# Designing a minibinder against a cytoplasmic protein from the Telluria group

The target is a cytoplasmic protein from the Telluria group.

Target sequence: MKTEVAQELSNQLSDILGQLDNSVRLVMENCKEEEFHSFREGIGKVMGALVLDVMEPLYATNPEVKPADYA

Starting binder sequence: MKKKTKEELEKEIRETRKKFLKVAEQLLEVIEENGDEPLAKRLKEAAEKDNYIIVVAYYYVAEEIHDVSEDIGFKLNAYGWRLAELKEELKKLQ

A model of the two together, with the target as the first chain:
């Protein structure tokens, strides 16, 4: 994988991770507690898989594109 | 409307960060008690870099495979979101 592609993927995936976190906050602030717990459980699985199965393999083979400050 | 100085924001950031890191330490203890050294190392590194979103992501990983309290996750979310807000407010004063 070319470094330019890895850098673009890192940028996109970091944004996706932040947007997933924002969606949990949106539901927490605007929805019933029951809806929040259910939604967060689902999104949590997505965020965990994104980090472990996609982002960590990307950074293992392209460590130079790993962000120092993430958020 | 109450306005905050730079010094007040910096103090709130330090206090909120301490609370966040205390909860991250509770999560680390659960992970270590379960013998998951790779995840424990990842969590330590994310917490040292103040990467609250990655700390939360590792909480979700831990929750999926270990018996982690949901209360830990709620606190990490709340403190992490507050940290992001406070840091953004501080930037507006600079």
């Amino acid at each position: 994988m070319k470094t330019e592609v890895a850098q673009e993927l890192s940028n996109q995936l970091s944004d996706i991770l932040g947007q997933l976190d924002n969606s949990v906050r949106l539901v927490m602030e605007n929805c019933k507690e029951e809806e929040f717990h259910s939604f967060r459980e689902g999104i949590g699985k997505v965020m965990g898989a994104l980090v472990l199965d996609v982002m960590e393999p990307l950074y293992a083979t392209n460590p130079e594109v790993k962000p120092a400050d993430y958020a | 409307m109450k306005k905050k100085t730079k010094e007040e924001l910096e103090k709130e950031i330090r206090e909120t960060r301490k609370k966040f890191l205390k909860v991250a330490e509770q999560l680390l203890e659960v992970i270590e008690e379960n013998g998951d050294e790779p995840l424990a190392k990842r969590l330590k590194e994310a917490a040292e870099k103040d990467n609250y979103i990655i700390v939360v992501a590792y909480y979700y990983v831990a929750e999926e495979i270990h018996d982690v309290s949901e209360d830990i996750g709620f606190k990490l979310n709340a403190y992490g979101w507050r940290l992001a807000e406070l840091k953004e407010e501080l930037k507006k004063l600079q």

All structures and binding outcomes described here come from computation, not measurement.

## N51F+F74I

In the starting binder, loop residue N51 grazes target Y70 and A71, while F74 on helix 4 rests against target F36, H37 and R40. The variant N51F+F74I underperforms the start in silico. It has no reliable predicted binding mode, so contacts cannot show which change is responsible.

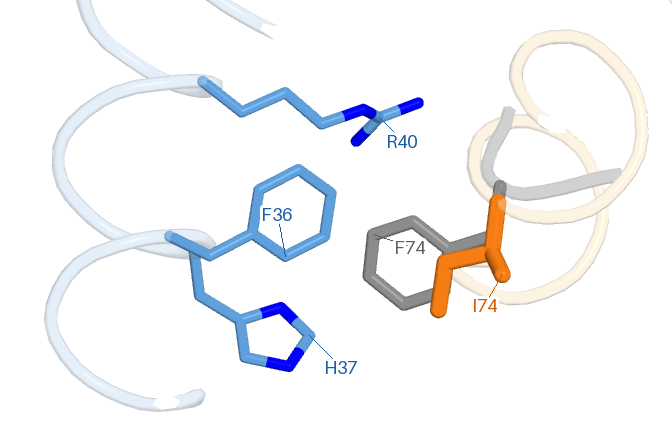
F74I overlaid on the earlier pose near target F36, H37 and R40, with the old side chain gray, the new one orange and target residues blue. Here and below, any dashes link polar atoms that lie close in one sampled model; only those that persist from model to model count as bonds in the text.

## E64K+E85Y

Binder E64 lies against target K45, and binder E85 forms a salt bridge with target R25. With lysine and tyrosine in their places, the variant underperforms in silico and cannot be placed with confidence. Removing acids beside two basic target residues plausibly spoils the charge match.

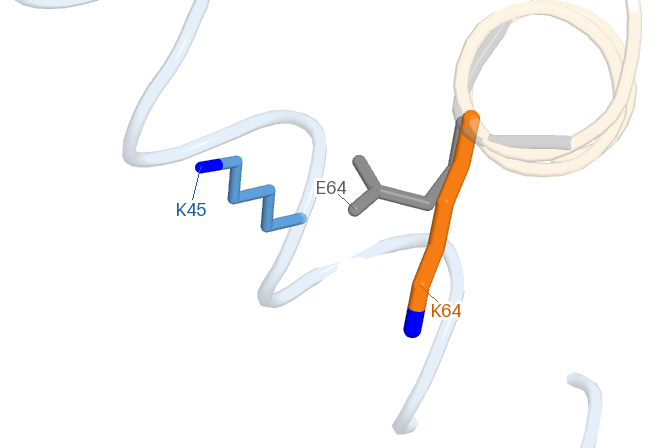
E64K overlaid on the earlier pose, beside target K45.

## G73D+E85W

G73D adds a side chain where the binder's backbone hydrogen-bonds to target R40, and E85W replaces the acid paired with target R25. This pair also underperforms in silico, so the start remains the best design so far. The pose is uncertain; a lost salt bridge or crowding near R40 could contribute.

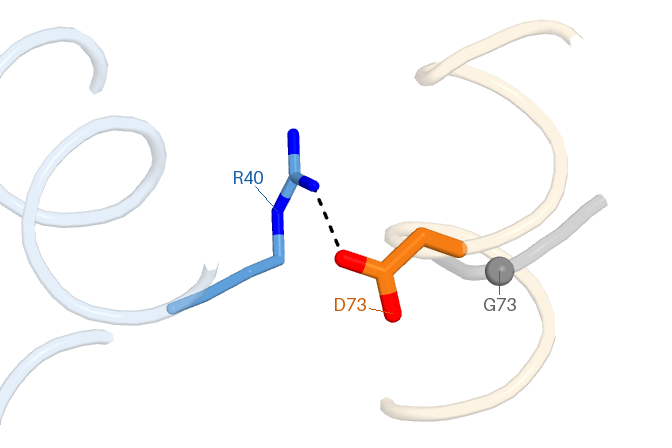
G73D beside target R40.

## Y58H+V61L

On binder helix 3, Y58 touches target V51 and hydrogen-bonds to target E56, while V61 sits against target G48 and L52. In silico, Y58H+V61L underperforms the start, and no dependable complex emerges. Histidine may not reach as far as tyrosine, or leucine may fit poorly over the glycine.

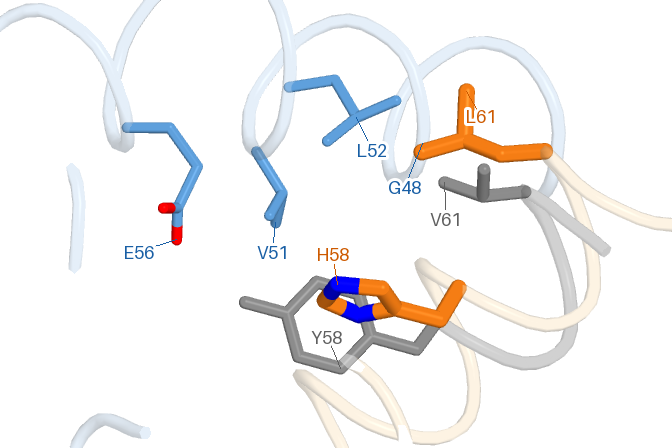
Y58H and V61L with target G48, V51, L52 and E56.

## Y60F+F74I

Y60F removes the hydroxyl from a binder ring lying across target R40, G44 and M47. F74I again replaces the ring that meets target F36, H37 and R40. The variant outperforms the start by a wide margin in silico and becomes the best design so far.

F60 keeps the same partners, I74 touches only target F36, and binder E70 gains contact with target H37 and a salt bridge to target R40. Burying a hydroxyl without a partner is costly, which may favor phenylalanine, and the smaller I74 may let helix 4 settle differently. Neither change is tested alone, and the earlier result with N51F shows that F74I does not guarantee a gain.

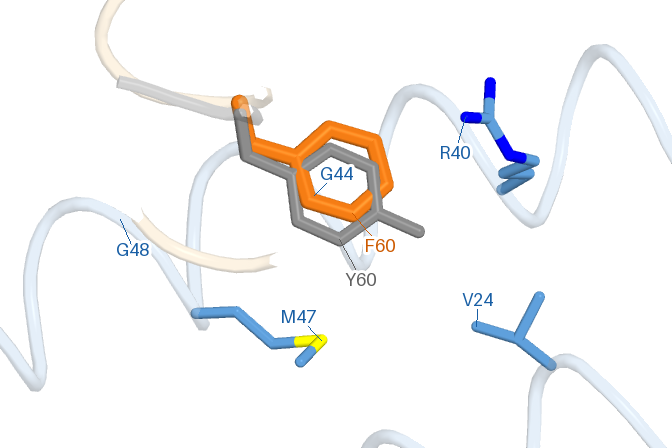
Y60F among target V24, R40, G44, M47 and G48.

## N51D+W81Y

Binder N51 now hydrogen-bonds to the backbone of target D69. Binder W81 hydrogen-bonds to target D21 and covers target V24, R25 and M28. N51D+W81Y greatly underperforms the best design so far in silico, with no trustworthy pose. Aspartate's side chain cannot donate asparagine's hydrogen bond, and tyrosine covers less surface than tryptophan; either could matter.

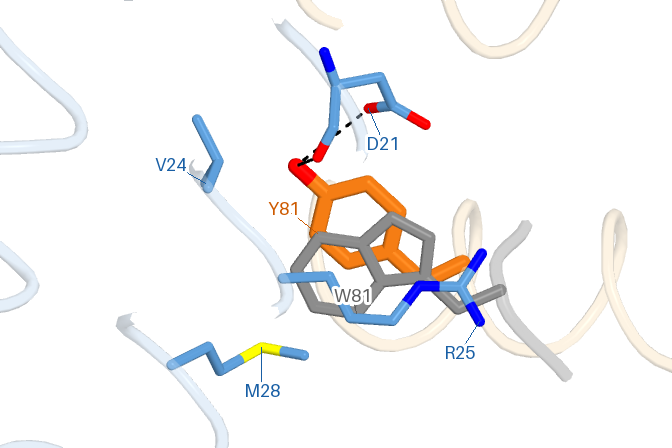
W81Y with target D21, V24, R25 and M28.

## R42Q+F60H

R42Q neutralizes a binder residue that touches target L52 and pairs with target E56. F60H puts a polar ring where phenylalanine meets target R40, G44 and M47. The result underperforms heavily in silico. Its placement is unresolved, but losing the salt bridge or the nonpolar cover over M47 would be a reasonable cause.

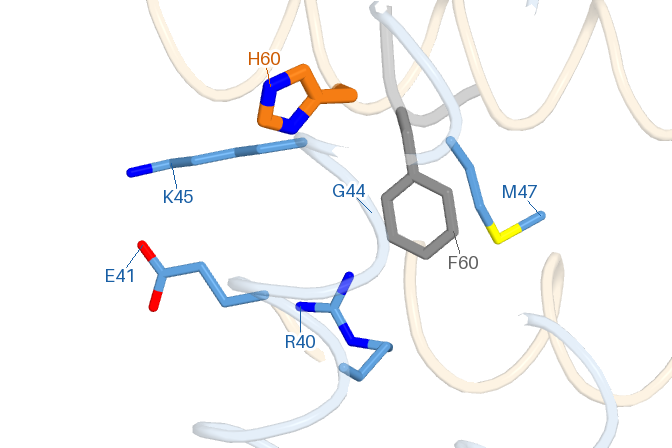
F60H near target R40, E41, G44, K45 and M47.

## E64K+E70N

Binder E64 now only brushes target K45, whereas binder E70 hydrogen-bonds to target H37 and forms a salt bridge with target R40. E64K+E70N underperforms by a large margin in silico and yields no convincing pose. Both changes make the binder more positive opposite basic target residues, which is probably unfavorable.

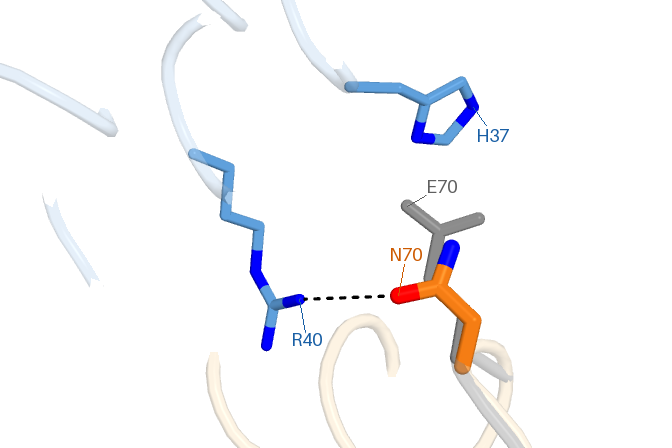
E70N beside target H37 and R40.

## I74E+W81Y

I74E puts a charge where the binder contacts target F36, and W81Y shrinks the ring spanning target D21, V24, R25 and M28. In silico, the variant strongly underperforms the best design so far.

E74 leaves target F36 and hydrogen-bonds to target H37, while Y81 retains only target R25 and M28. Binder Y52 picks up a hydrogen bond to target D21, but binder R42, E70 and E85 lose, respectively, packing with target L52, packing with target H37 and the salt bridge to target R25. The new hydrogen bonds apparently cannot repay these losses.

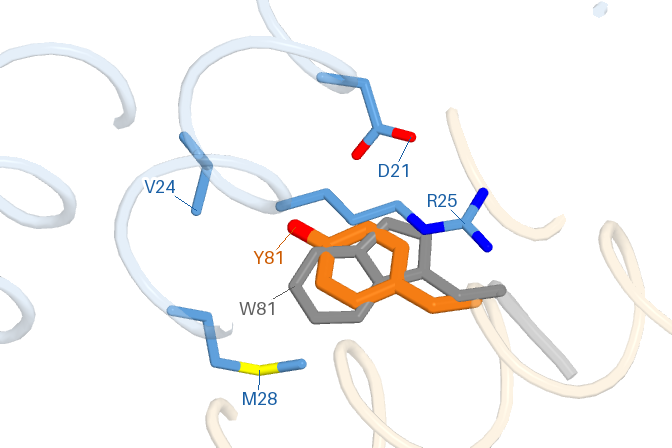
W81Y and target residues D21, V24, R25 and M28.

## I54Q+A57G

Binder I54 leans on target Y70, and binder A57 on target V51. Changing them to glutamine and glycine gives a variant that underperforms severely in silico, without a well-defined complex. Both changes take away nonpolar surface, and glycine may also loosen helix 3.

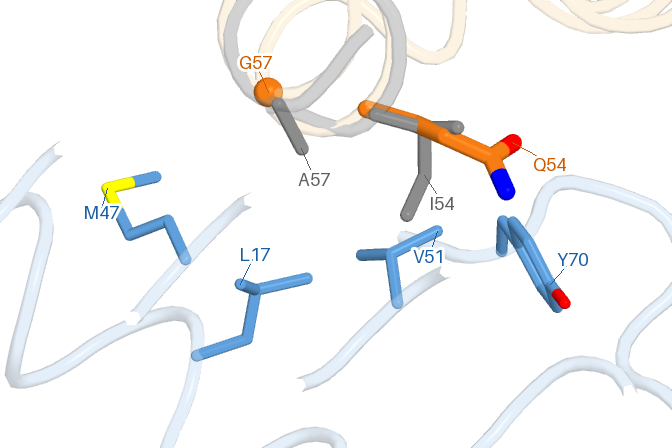
I54Q and A57G overlaid on the earlier pose, with target L17, M47, V51 and Y70.

## F60R+W81Q

Two binder rings become polar chains: F60, which faces target R40, G44 and M47, and W81, which faces target D21, V24, R25 and M28. This variant greatly underperforms in silico. No pose is reliable, but it likely gives up much packing, and R60 may repel target R40.

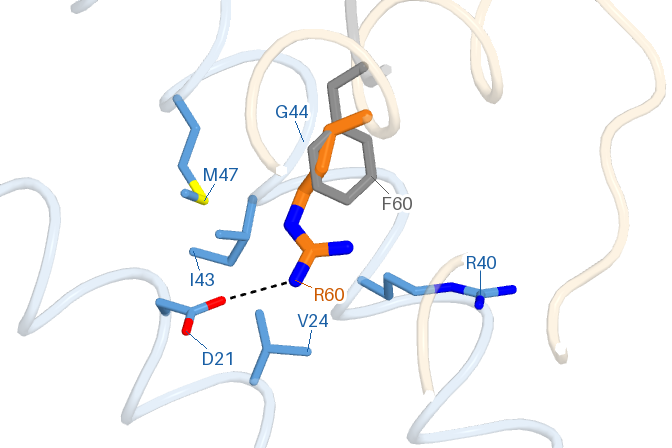
F60R among target D21, V24, R40, I43, G44 and M47.

## F60P+V61I

F60P replaces the binder ring over target R40, G44 and M47, and V61I enlarges its neighbor against target G48 and L52. Together they underperform by a wide margin in silico, leaving the binding mode uncertain. Proline tends to disrupt helices and is the natural suspect, although V61I is not tested separately.

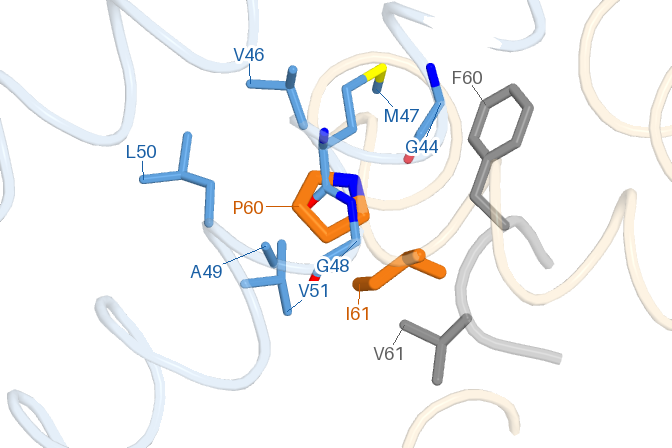
F60P and V61I overlaid on the earlier pose, near target G44, M47, G48 and V51.

## R42K+I53L+E70P

Binder R42 meets target L52 and E56, binder I53 meets target L17 and D21, and binder E70 engages target H37 and R40. With all three changed, the design underperforms sharply in silico and has no credible pose. Proline cannot reproduce glutamate's polar contacts, though the two conservative changes may also carry a cost.

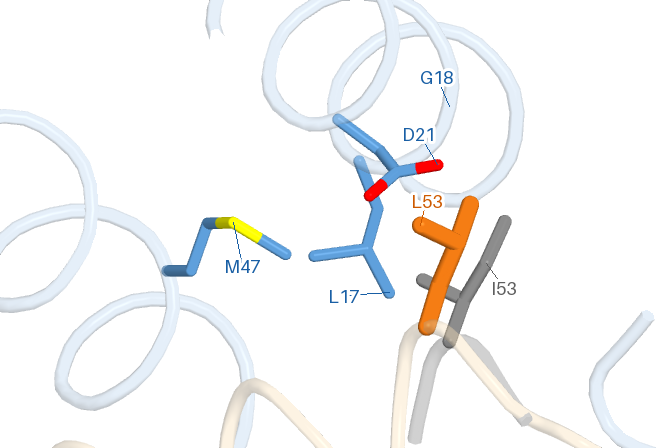
I53L overlaid on the earlier pose, with target L17, G18, D21 and M47.

## K75L+A78I+E85D

These changes all fall on binder helix 4, where K75 and A78 have no consistent target contact and E85 pairs with target R25. The variant outperforms the best design so far in silico, and all three changes are carried forward.

I78 now reaches target M28, D85 preserves the salt bridge, and L75 still has no stable partner on the target. Added nonpolar packing against methionine is a plausible source of the gain, but the three contributions cannot be separated.

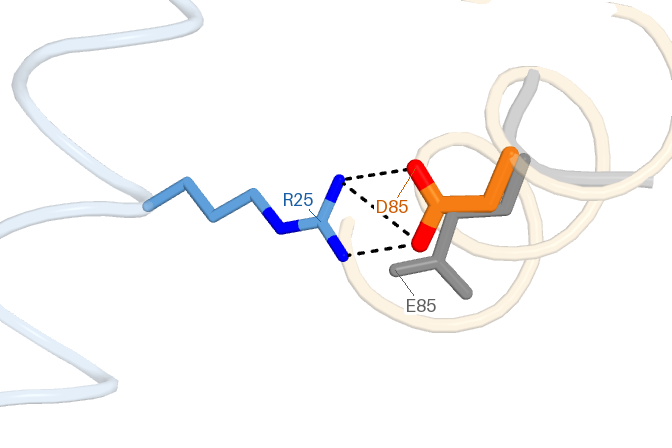
E85D beside target R25.

## A46Y+V61A

A46Y enlarges a binder helix 2 residue touching target A71, while V61A trims the one against target G48 and L52. In silico, the combination underperforms heavily.

Y46 hydrogen-bonds to target E56 and contacts target Y70 and A71, and binder Y58 gains contact with target L52. However, A61 no longer reaches target G48, and binder R42 loses its packing against target E56. Alanine may leave a gap over the glycine, or tyrosine may disturb R42.

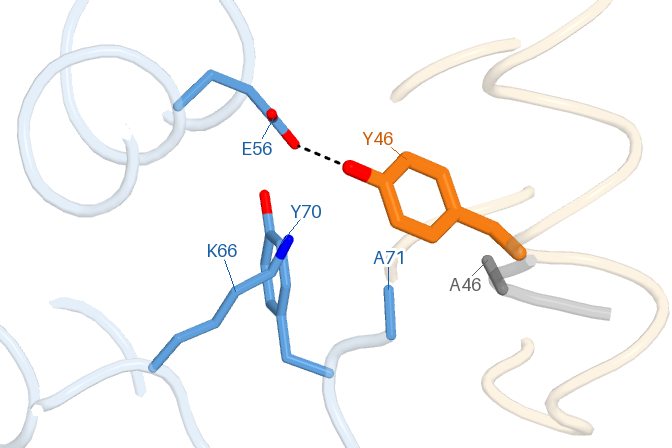
A46Y with target E56, K66, Y70 and A71.

## M1S+I65R

Neither M1, at the binder's N terminus, nor I65, on helix 3, contacts the target consistently. M1S+I65R outperforms in silico and becomes the best design so far. S1 makes no lasting contact and R65 only skims target L52, so the contacts do not explain the gain.

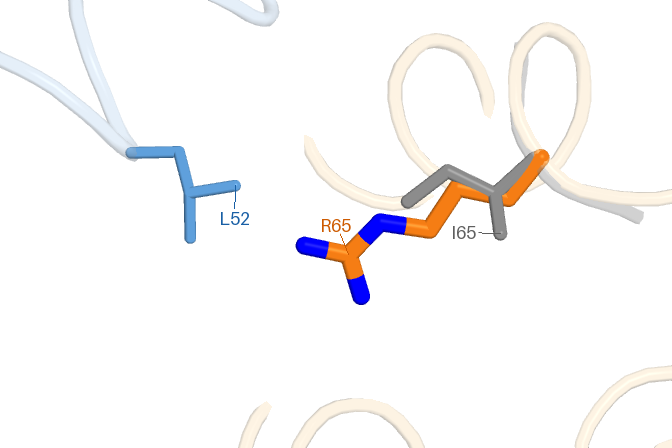
I65R near target L52.

## I54V+K87R

I54V shortens a binder side chain that now touches target V51 and Y70, while K87R alters one with no regular target partner. The variant performs about level with the best design so far in silico and is not kept. V54 retains target Y70 but loses V51, binder A57 gains target M47, and R87 stays unengaged. These small shifts may offset one another.

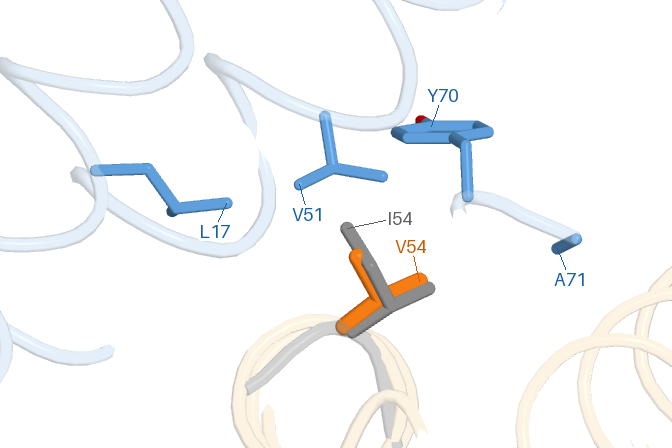
I54V with target L17, V51, Y70 and A71.

## P38E+E45D+I54V

I54V, facing target V51 and Y70, now accompanies changes on binder helix 2 at P38, which lacks a steady contact, and E45, which touches target A71. In silico, the variant roughly matches the best design so far, which stays in place. E38 adds no contact, D45 still meets target A71, and V54 keeps only target Y70. Position 54 seems to tolerate a slightly smaller nonpolar residue.

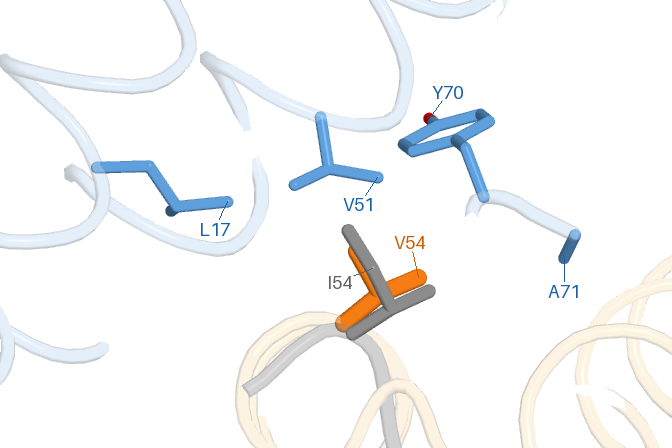
I54V near target L17, V51, Y70 and A71.

## The resulting design

The best design overall carries M1S+Y60F+I65R+F74I+K75L+A78I+E85D. It far outperforms the start in silico, and its interface is predicted with confidence.

Final binder sequence: SKKKTKEELEKEIRETRKKFLKVAEQLLEVIEENGDEPLAKRLKEAAEKDNYIIVVAYYFVAEERHDVSEDIGILLNIYGWRLADLKEELKKLQ

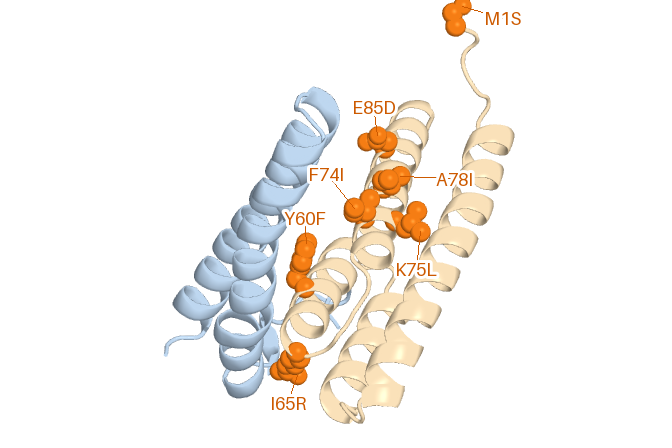
The whole final complex, with the target pale blue, the binder pale orange and side chains that differ from the start as orange spheres.

## What this target wants from a binder

The predictions favor a largely nonpolar face on binder helix 3. F60 and V61 cover target G44 and G48, where the absence of side chains leaves room for close packing. Binder I53 meets target L17, and binder I54, A57 and Y58 gather around target V51, with valine also tolerated at 54. On helix 4, the favored design has I74 against target F36, I78 against target M28, and the broad ring of W81 spanning target D21, V24, R25 and M28.

Around this core, the predictions favor complementary charges: binder R42 opposite target E56, binder E70 opposite target H37 and R40, and an acid at binder position 85 opposite target R25. Binder N51 adds a hydrogen bond to the backbone of target D69.

Because changes always come in groups, the warnings are inferences. The predictions argue against polar residues or proline at binder position 60, smaller residues at 81, charge at 74, lysine at 64, and removing the salt bridges. Every variant that replaces N51 or V61 also underperforms. Favored designs preserve the nonpolar core and its charged rim while adding packing at the edge.